Side-chain substitutions in a minibinder against bleomycin resistance protein

The target was the bacterial bleomycin resistance protein, which protects cells by sequestering the antibiotic bleomycin.

Target sequence: MGRTDLSAVGVIRLVPELKVSDLGASRAFYVDALGFEVAYERPEERFVYLDRAGAELMLEEIQSNDRVEVAPLERPFGRGVNLQIECPGGLSELLESLDRHGVMPFLPLEDRWYRRGSTELGNRQVWIQDPDGYLLRFFEDLGQRSVAGEEPHL

The starting minibinder, 89 residues long: MKIFRLTAYIVVYGEPDVIIKIVESTSVDALVEAAKEITEEKKKEVGDEDLTLGEVMAVNDNLFWIASTPYKNEDGEIAYLTFKIERIA

Predicted starting complex, target first:
Amino acid sequence: MGRTDLSAVGVIRLVPELKVSDLGASRAFYVDALGFEVAYERPEERFVYLDRAGAELMLEEIQSNDRVEVAPLERPFGRGVNLQIECPGGLSELLESLDRHGVMPFLPLEDRWYRRGSTELGNRQVWIQDPDGYLLRFFEDLGQRSVAGEEPHL
Amino acid sequence: MKIFRLTAYIVVYGEPDVIIKIVESTSVDALVEAAKEITEEKKKEVGDEDLTLGEVMAVNDNLFWIASTPYKNEDGEIAYLTFKIERIA
């Protein structure tokens, strides 16, 4: 049962669209190595819509007459942006799939704690670059902890 | 008897990974020490006193990853030493 199956609560409000150099290669990467599913596609428009446990994104192949074109893209694509994606079931299956598919993480498994007020939020995370260089940061939640020096110790 | 392989990579964003060394051993601890030595060699080579190796992160009993802090390579690009330790037998 998906996140939206029970009600209209949790309607998706943001879906990135990534211009890609080779849709066939990118589709295979996201589906086979990263475990996304194809929600729908329009091959005649060189377009696919992907979903991974509620994380949704679109891929569209670069075409010479795109309706919205800012400037020619140069690899690596997506400089300055990363997409943080939760793996609700944890990272083990993803990491084993990356290994089987010969995908080397950009930054391998790490634990990072990020301050939010008087607490820290923990991510066990891995950074992966896709075939064009788009950075994906997959994580599993490590929970929260009190910030050092503010923790009620006794 | 388990046999593990350490593969050392240089990783630069947007570029293909470059394998620089492969070491095999029955001891994961021995491979972790090899990763530290390779990191120290790189530290001397590039003259970066802050280049150090991070924590060993286990995916499972047969797969481990380690990455260095970032450094600048000969071309001025940000690079990482990355190590995979995997069971091969």

The site centered on a hydrophobic target loop running from M104 to L109. Nearby lay a helix bearing L95 and the acidic E96 and D99, and a patch formed by P76, Q129 and L135. The binder faced this surface with its strands and a loop. All structures and outcomes described here came from computation, and none was measured in an experiment. Each step was compared with the reference, the best design up to that point.

1. The first substitution was Y to M at position 9, in the binder's first strand, where the tyrosine lay against target M104. Predicted affinity decreased sharply, and the starting design remained the reference. The variant could not be placed reliably on the target, so a need for the aromatic ring was only a tentative inference.

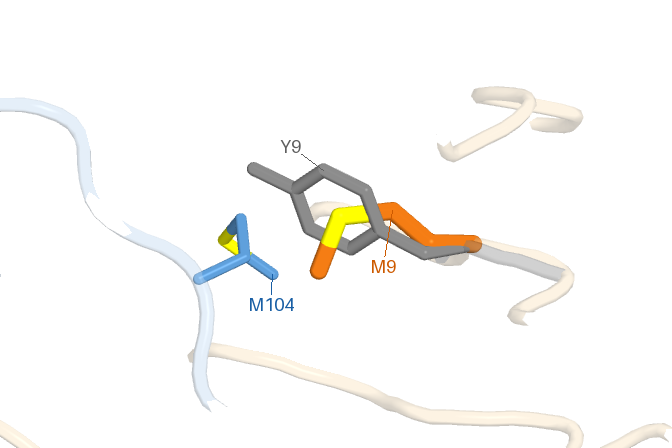
Y to M at position 9 near target M104, overlaid on the earlier pose, with the old side chain gray, the new one orange and target residues blue. Throughout, dashed lines are the polar contacts of just the one model drawn; the discussion ignores those that don't recur across predictions.

2. This step combined A to I at position 58 with K to R at position 84. The backbone of A58 had hydrogen-bonded to target R124, and K84 had formed a salt bridge with target D99. The pair was predicted to be harmful and was dropped. No dependable binding geometry emerged, and neither substitution could be blamed separately.

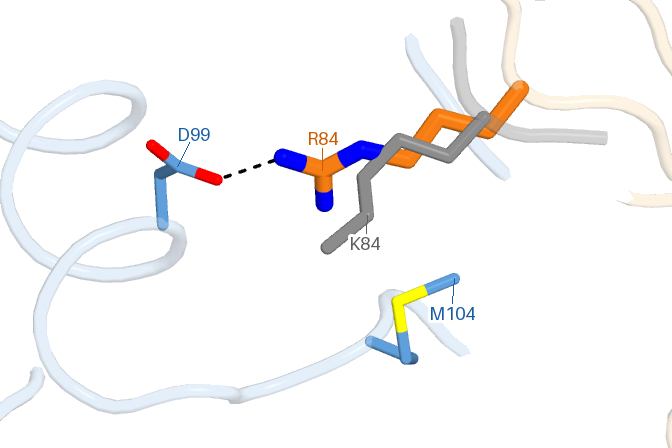
K to R at position 84, with target D99 and M104.

3. Next came T to N at position 82, in the sixth strand, where threonine touched target P108. Predicted affinity increased, and the variant became the reference. Asparagine kept that contact and hydrogen-bonded to the backbone of target F106, while binder Y9 gained a hydrogen bond to the backbone of target P105. The amide probably reached a backbone group that the shorter threonine could not.

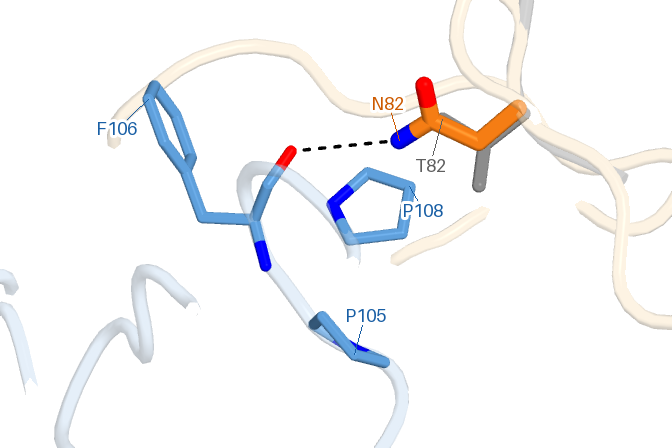
T to N at position 82, with target P105, F106 and P108.

4. In the fourth strand, W to Y at position 65 replaced a ring that contacted target M104, P105, P108 and L109. The substitution was computed to be favorable and was kept. Tyrosine touched only the prolines, so the contacts did not explain the gain, although the smaller ring may have fitted more comfortably against the loop.

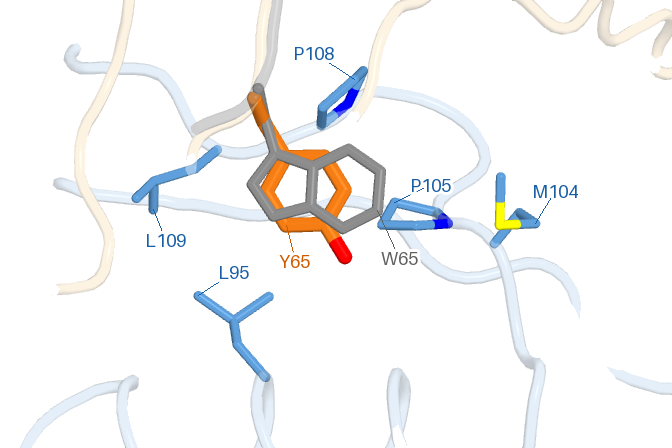
W to Y at position 65, with target L95, M104, P105, P108 and L109.

5. Y to M at position 9 was tried again, now that the tyrosine both touched target M104 and bonded to the P105 backbone. It was predicted to destabilize the complex greatly, and Y9 stayed. Methionine still reached M104 but lost the hydrogen bond, suggesting that hydrophobic contact alone could not replace a rigid ring tipped with a hydroxyl.

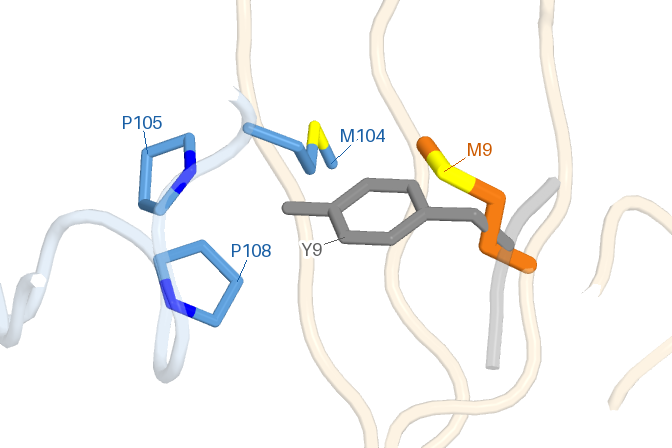
Y to M at position 9, with target M104, P105 and P108.

6. V to A at position 11 shortened a first-strand side chain that rested on target F106. This was predicted to be helpful and was carried forward. Alanine still touched F106, and binder D17 and I19 gained contact with target M104 as K84 lost it. Removing valine's branch may have let the neighboring residues settle differently against the loop.

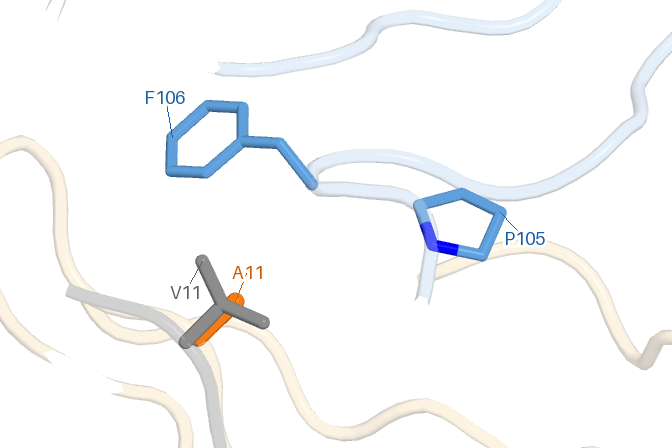
V to A at position 11, with target P105 and F106.

7. A to N at position 67 altered a fourth-strand residue that only grazed target P108, L109 and E110. A large decrease in predicted affinity followed, so alanine was retained. In the new model, asparagine lay against target R75 instead. The original arrangement perhaps had no room for a larger, polar group.

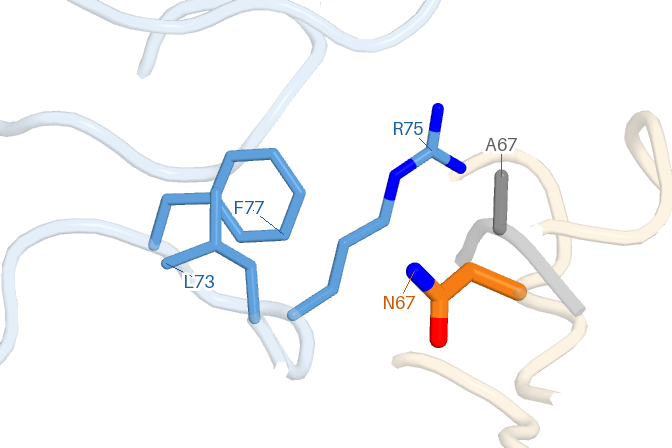
A to N at position 67, with the earlier binder overlaid on the new pose beside target L73, R75 and F77.

8. In the binder's loop, V to M at position 12 replaced a residue in faint contact with target F106 and Q129. Predicted affinity was essentially unchanged, and the reference stood. The M12 backbone hydrogen-bonded to Q129 while binder Y13 lost contact with that residue, possibly an even trade.

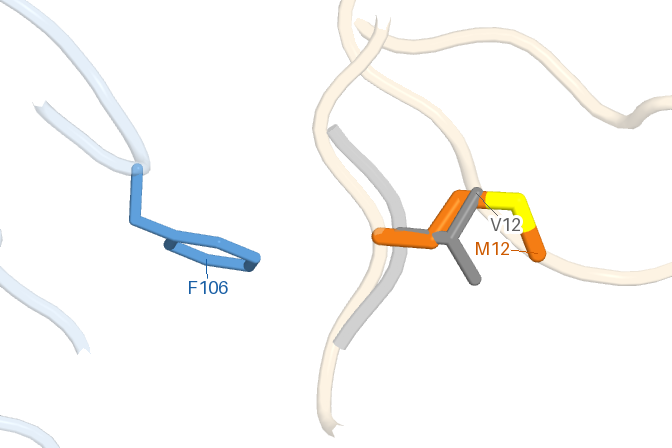
V to M at position 12, with target F106.

9. N to Y at position 60 was paired with I to Y at position 66. N60 had hydrogen-bonded to target E96, whereas I66 had only brushed target P108. Together they were computed to be highly unfavorable and were discarded. The modelled complex was too uncertain to interpret; losing the hydrogen bond or adding either bulky ring could have been responsible.

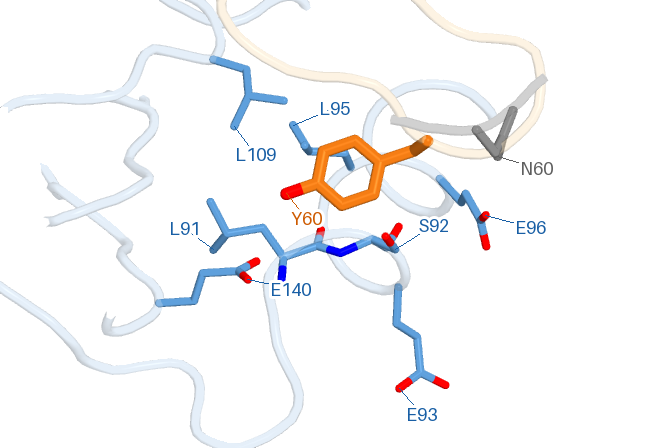
N to Y at position 60, overlaid on the earlier pose near target residues including S92, L95 and E96.

10. N to I at position 82 removed the amide that bonded to the target's F106 backbone and lay against P108. Predicted affinity decreased steeply, and N82 was kept. Isoleucine preserved the P108 contact without the bond, and new backbone bonds to target Q129 and S92 elsewhere did not compensate. With both threonine and isoleucine ranking below asparagine, its hydrogen bond seemed the likely advantage.

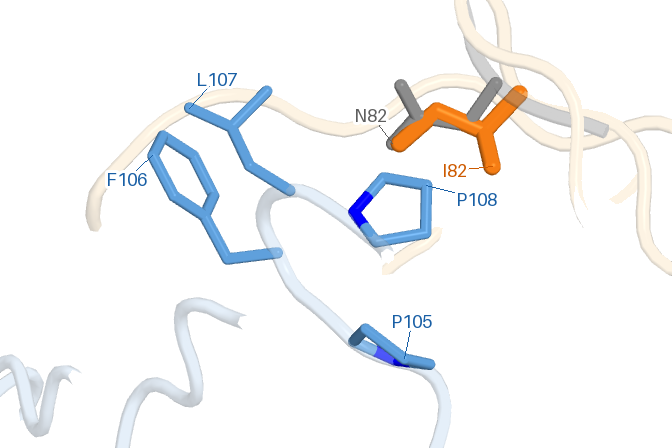
N to I at position 82, with target P105, F106, L107 and P108.

11. This step joined A to M at position 11 with E to A at position 86. A11 had touched target F106, and E86 had sat close to the similarly charged target D99. The pair was predicted to stabilize the complex and entered the reference. M11 kept the F106 contact, A86 scarcely reached D99, and binder T7 now met target M104, while Y13 lost some contacts. Relief of charge repulsion was a plausible cause, as was a good fit of flexible methionine against F106, but neither substitution was tested alone.

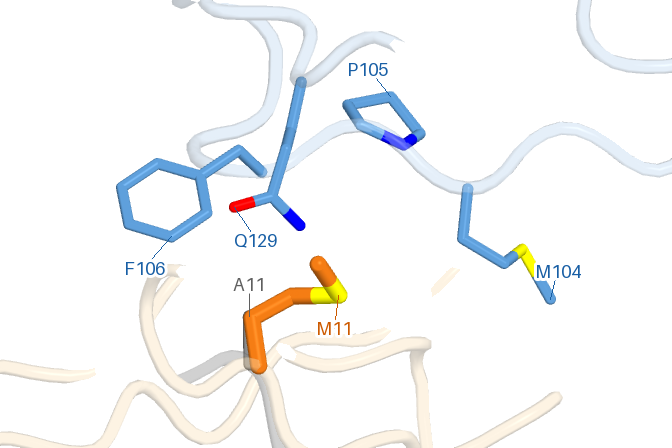
A to M at position 11, with target M104, P105, F106 and Q129.

12. I to V at position 66 trimmed a fourth-strand residue in marginal contact with target P108. The substitution was predicted to be harmless but offered no clear gain, so it was not adopted. Valine was similarly peripheral, which probably explained why one carbon fewer mattered little.

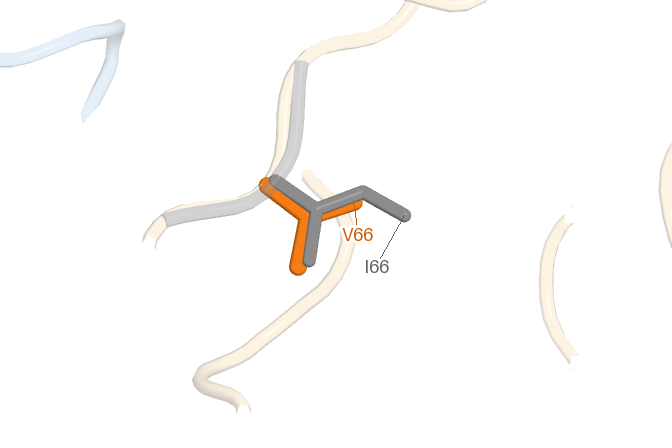
I to V at position 66, with no target residue close enough to be drawn.

13. D to P at position 17 changed a loop residue lying against target M104. Predicted affinity held about level, leaving the reference as it was. Proline maintained the contact, which suggested that it did not depend on aspartate's charge.

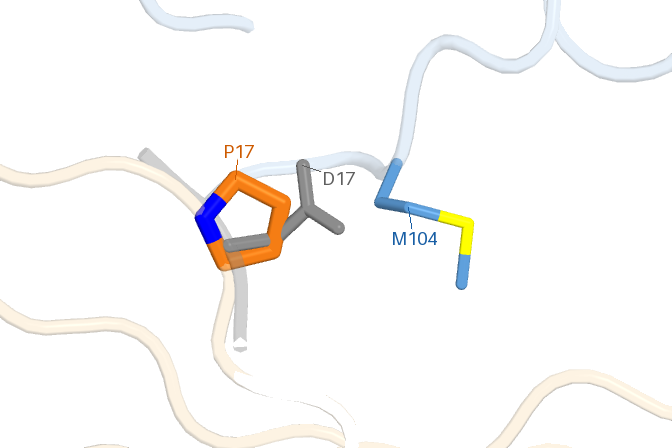
D to P at position 17, with target M104.

14. In the first strand, T to K at position 7 replaced another neighbor of target M104. This was predicted to be very harmful and was rejected. The binder took up a different pose, in which lysine found no consistent partner. A long, charged side chain was probably a poor match for this hydrophobic spot.

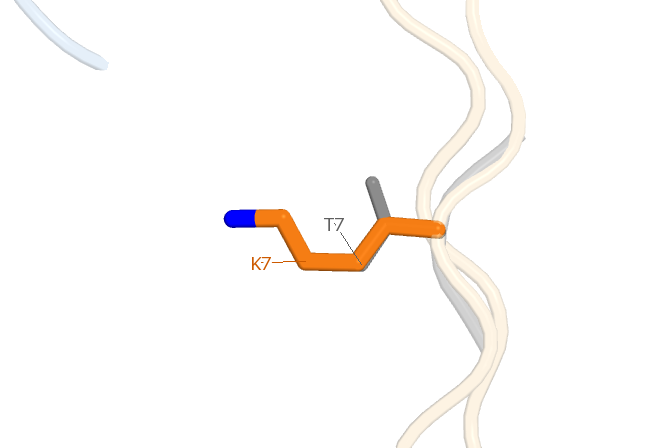
T to K at position 7, with the earlier binder overlaid on the new pose and no target residue near enough to be drawn.

15. L to Y at position 63 altered a fourth-strand residue nestled against L95 and D99 of the target helix. The change was computed to be strongly unfavorable, and leucine remained. No trustworthy pose was obtained, so crowding of the helix by the larger ring was only a possibility.

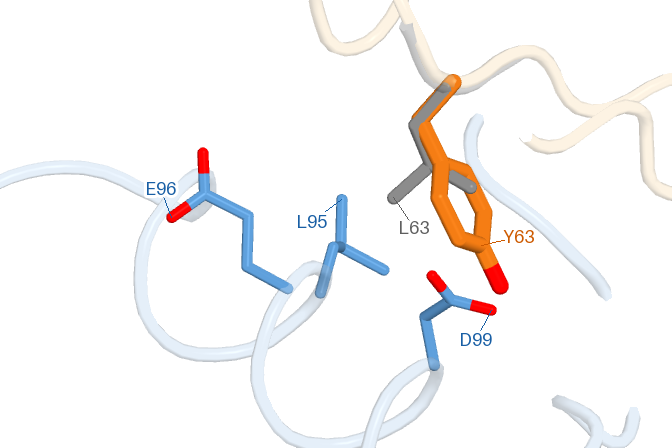
L to Y at position 63, overlaid on the earlier pose beside target L95, E96 and D99.

16. E to T at position 15 changed a loop residue whose backbone hydrogen-bonded to target Q129. The substitution was computed to be neutral and was not carried forward. Threonine made the same bond, presumably because a main-chain interaction asked little of the side chain.

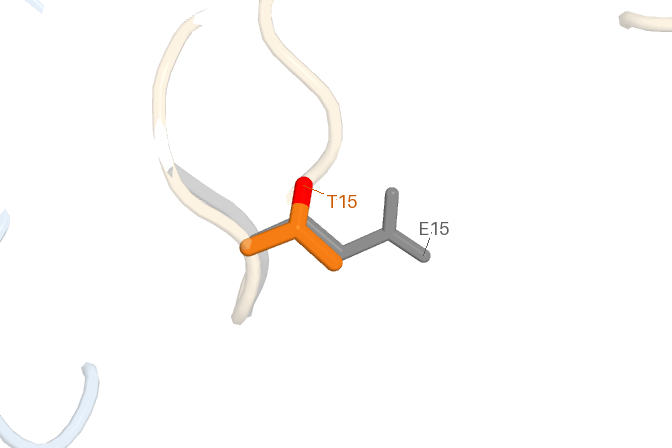
E to T at position 15, with no target residue within drawing distance.

The best design was the reference established in step 11, with a confidently modelled interface and a predicted affinity far above that of the start. Its net substitutions were V to M at position 11, W to Y at position 65, T to N at position 82 and E to A at position 86.

Final sequence: MKIFRLTAYIMVYGEPDVIIKIVESTSVDALVEAAKEITEEKKKEVGDEDLTLGEVMAVNDNLFYIASTPYKNEDGEIAYLNFKIARIA

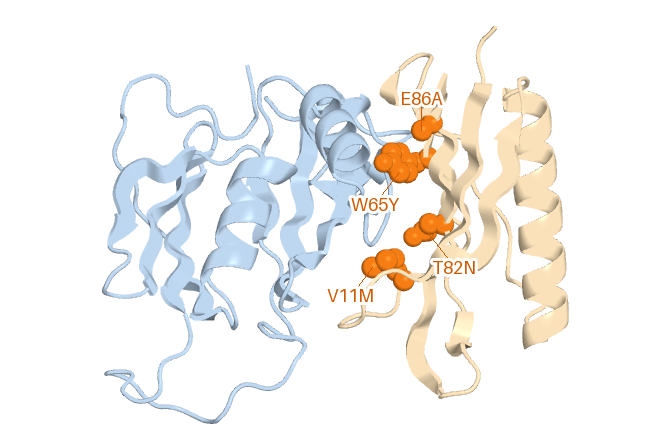
The final complex, with the target pale blue, the binder pale orange and side chains that differ from the start as orange spheres.

Overall, the predictions favored a binder that covered the target's hydrophobic loop while hydrogen-bonding to its backbone. Binder Y9 and N82 did both, and nonpolar replacements at either position were very costly. Tyrosine was preferred over tryptophan at position 65, and the better designs set an unbranched, nonpolar residue at position 11 against target F106. Along the target helix, the favored arrangement was a hydrogen-bonding N60, an aliphatic L63, a positive K84 and an uncharged position 86, though the evidence for positions 60, 84 and 86 came only from paired substitutions. Binder Y13, M57, V59 and Y80 added hydrophobic contacts but were never varied.

The single substitutions tried at positions 12, 15, 17 and 66 made little difference. The predictions argued against lysine at position 7, asparagine in place of the small A67, and tyrosine at position 63, all of which put a larger and more polar group where a more compact side chain already met the target.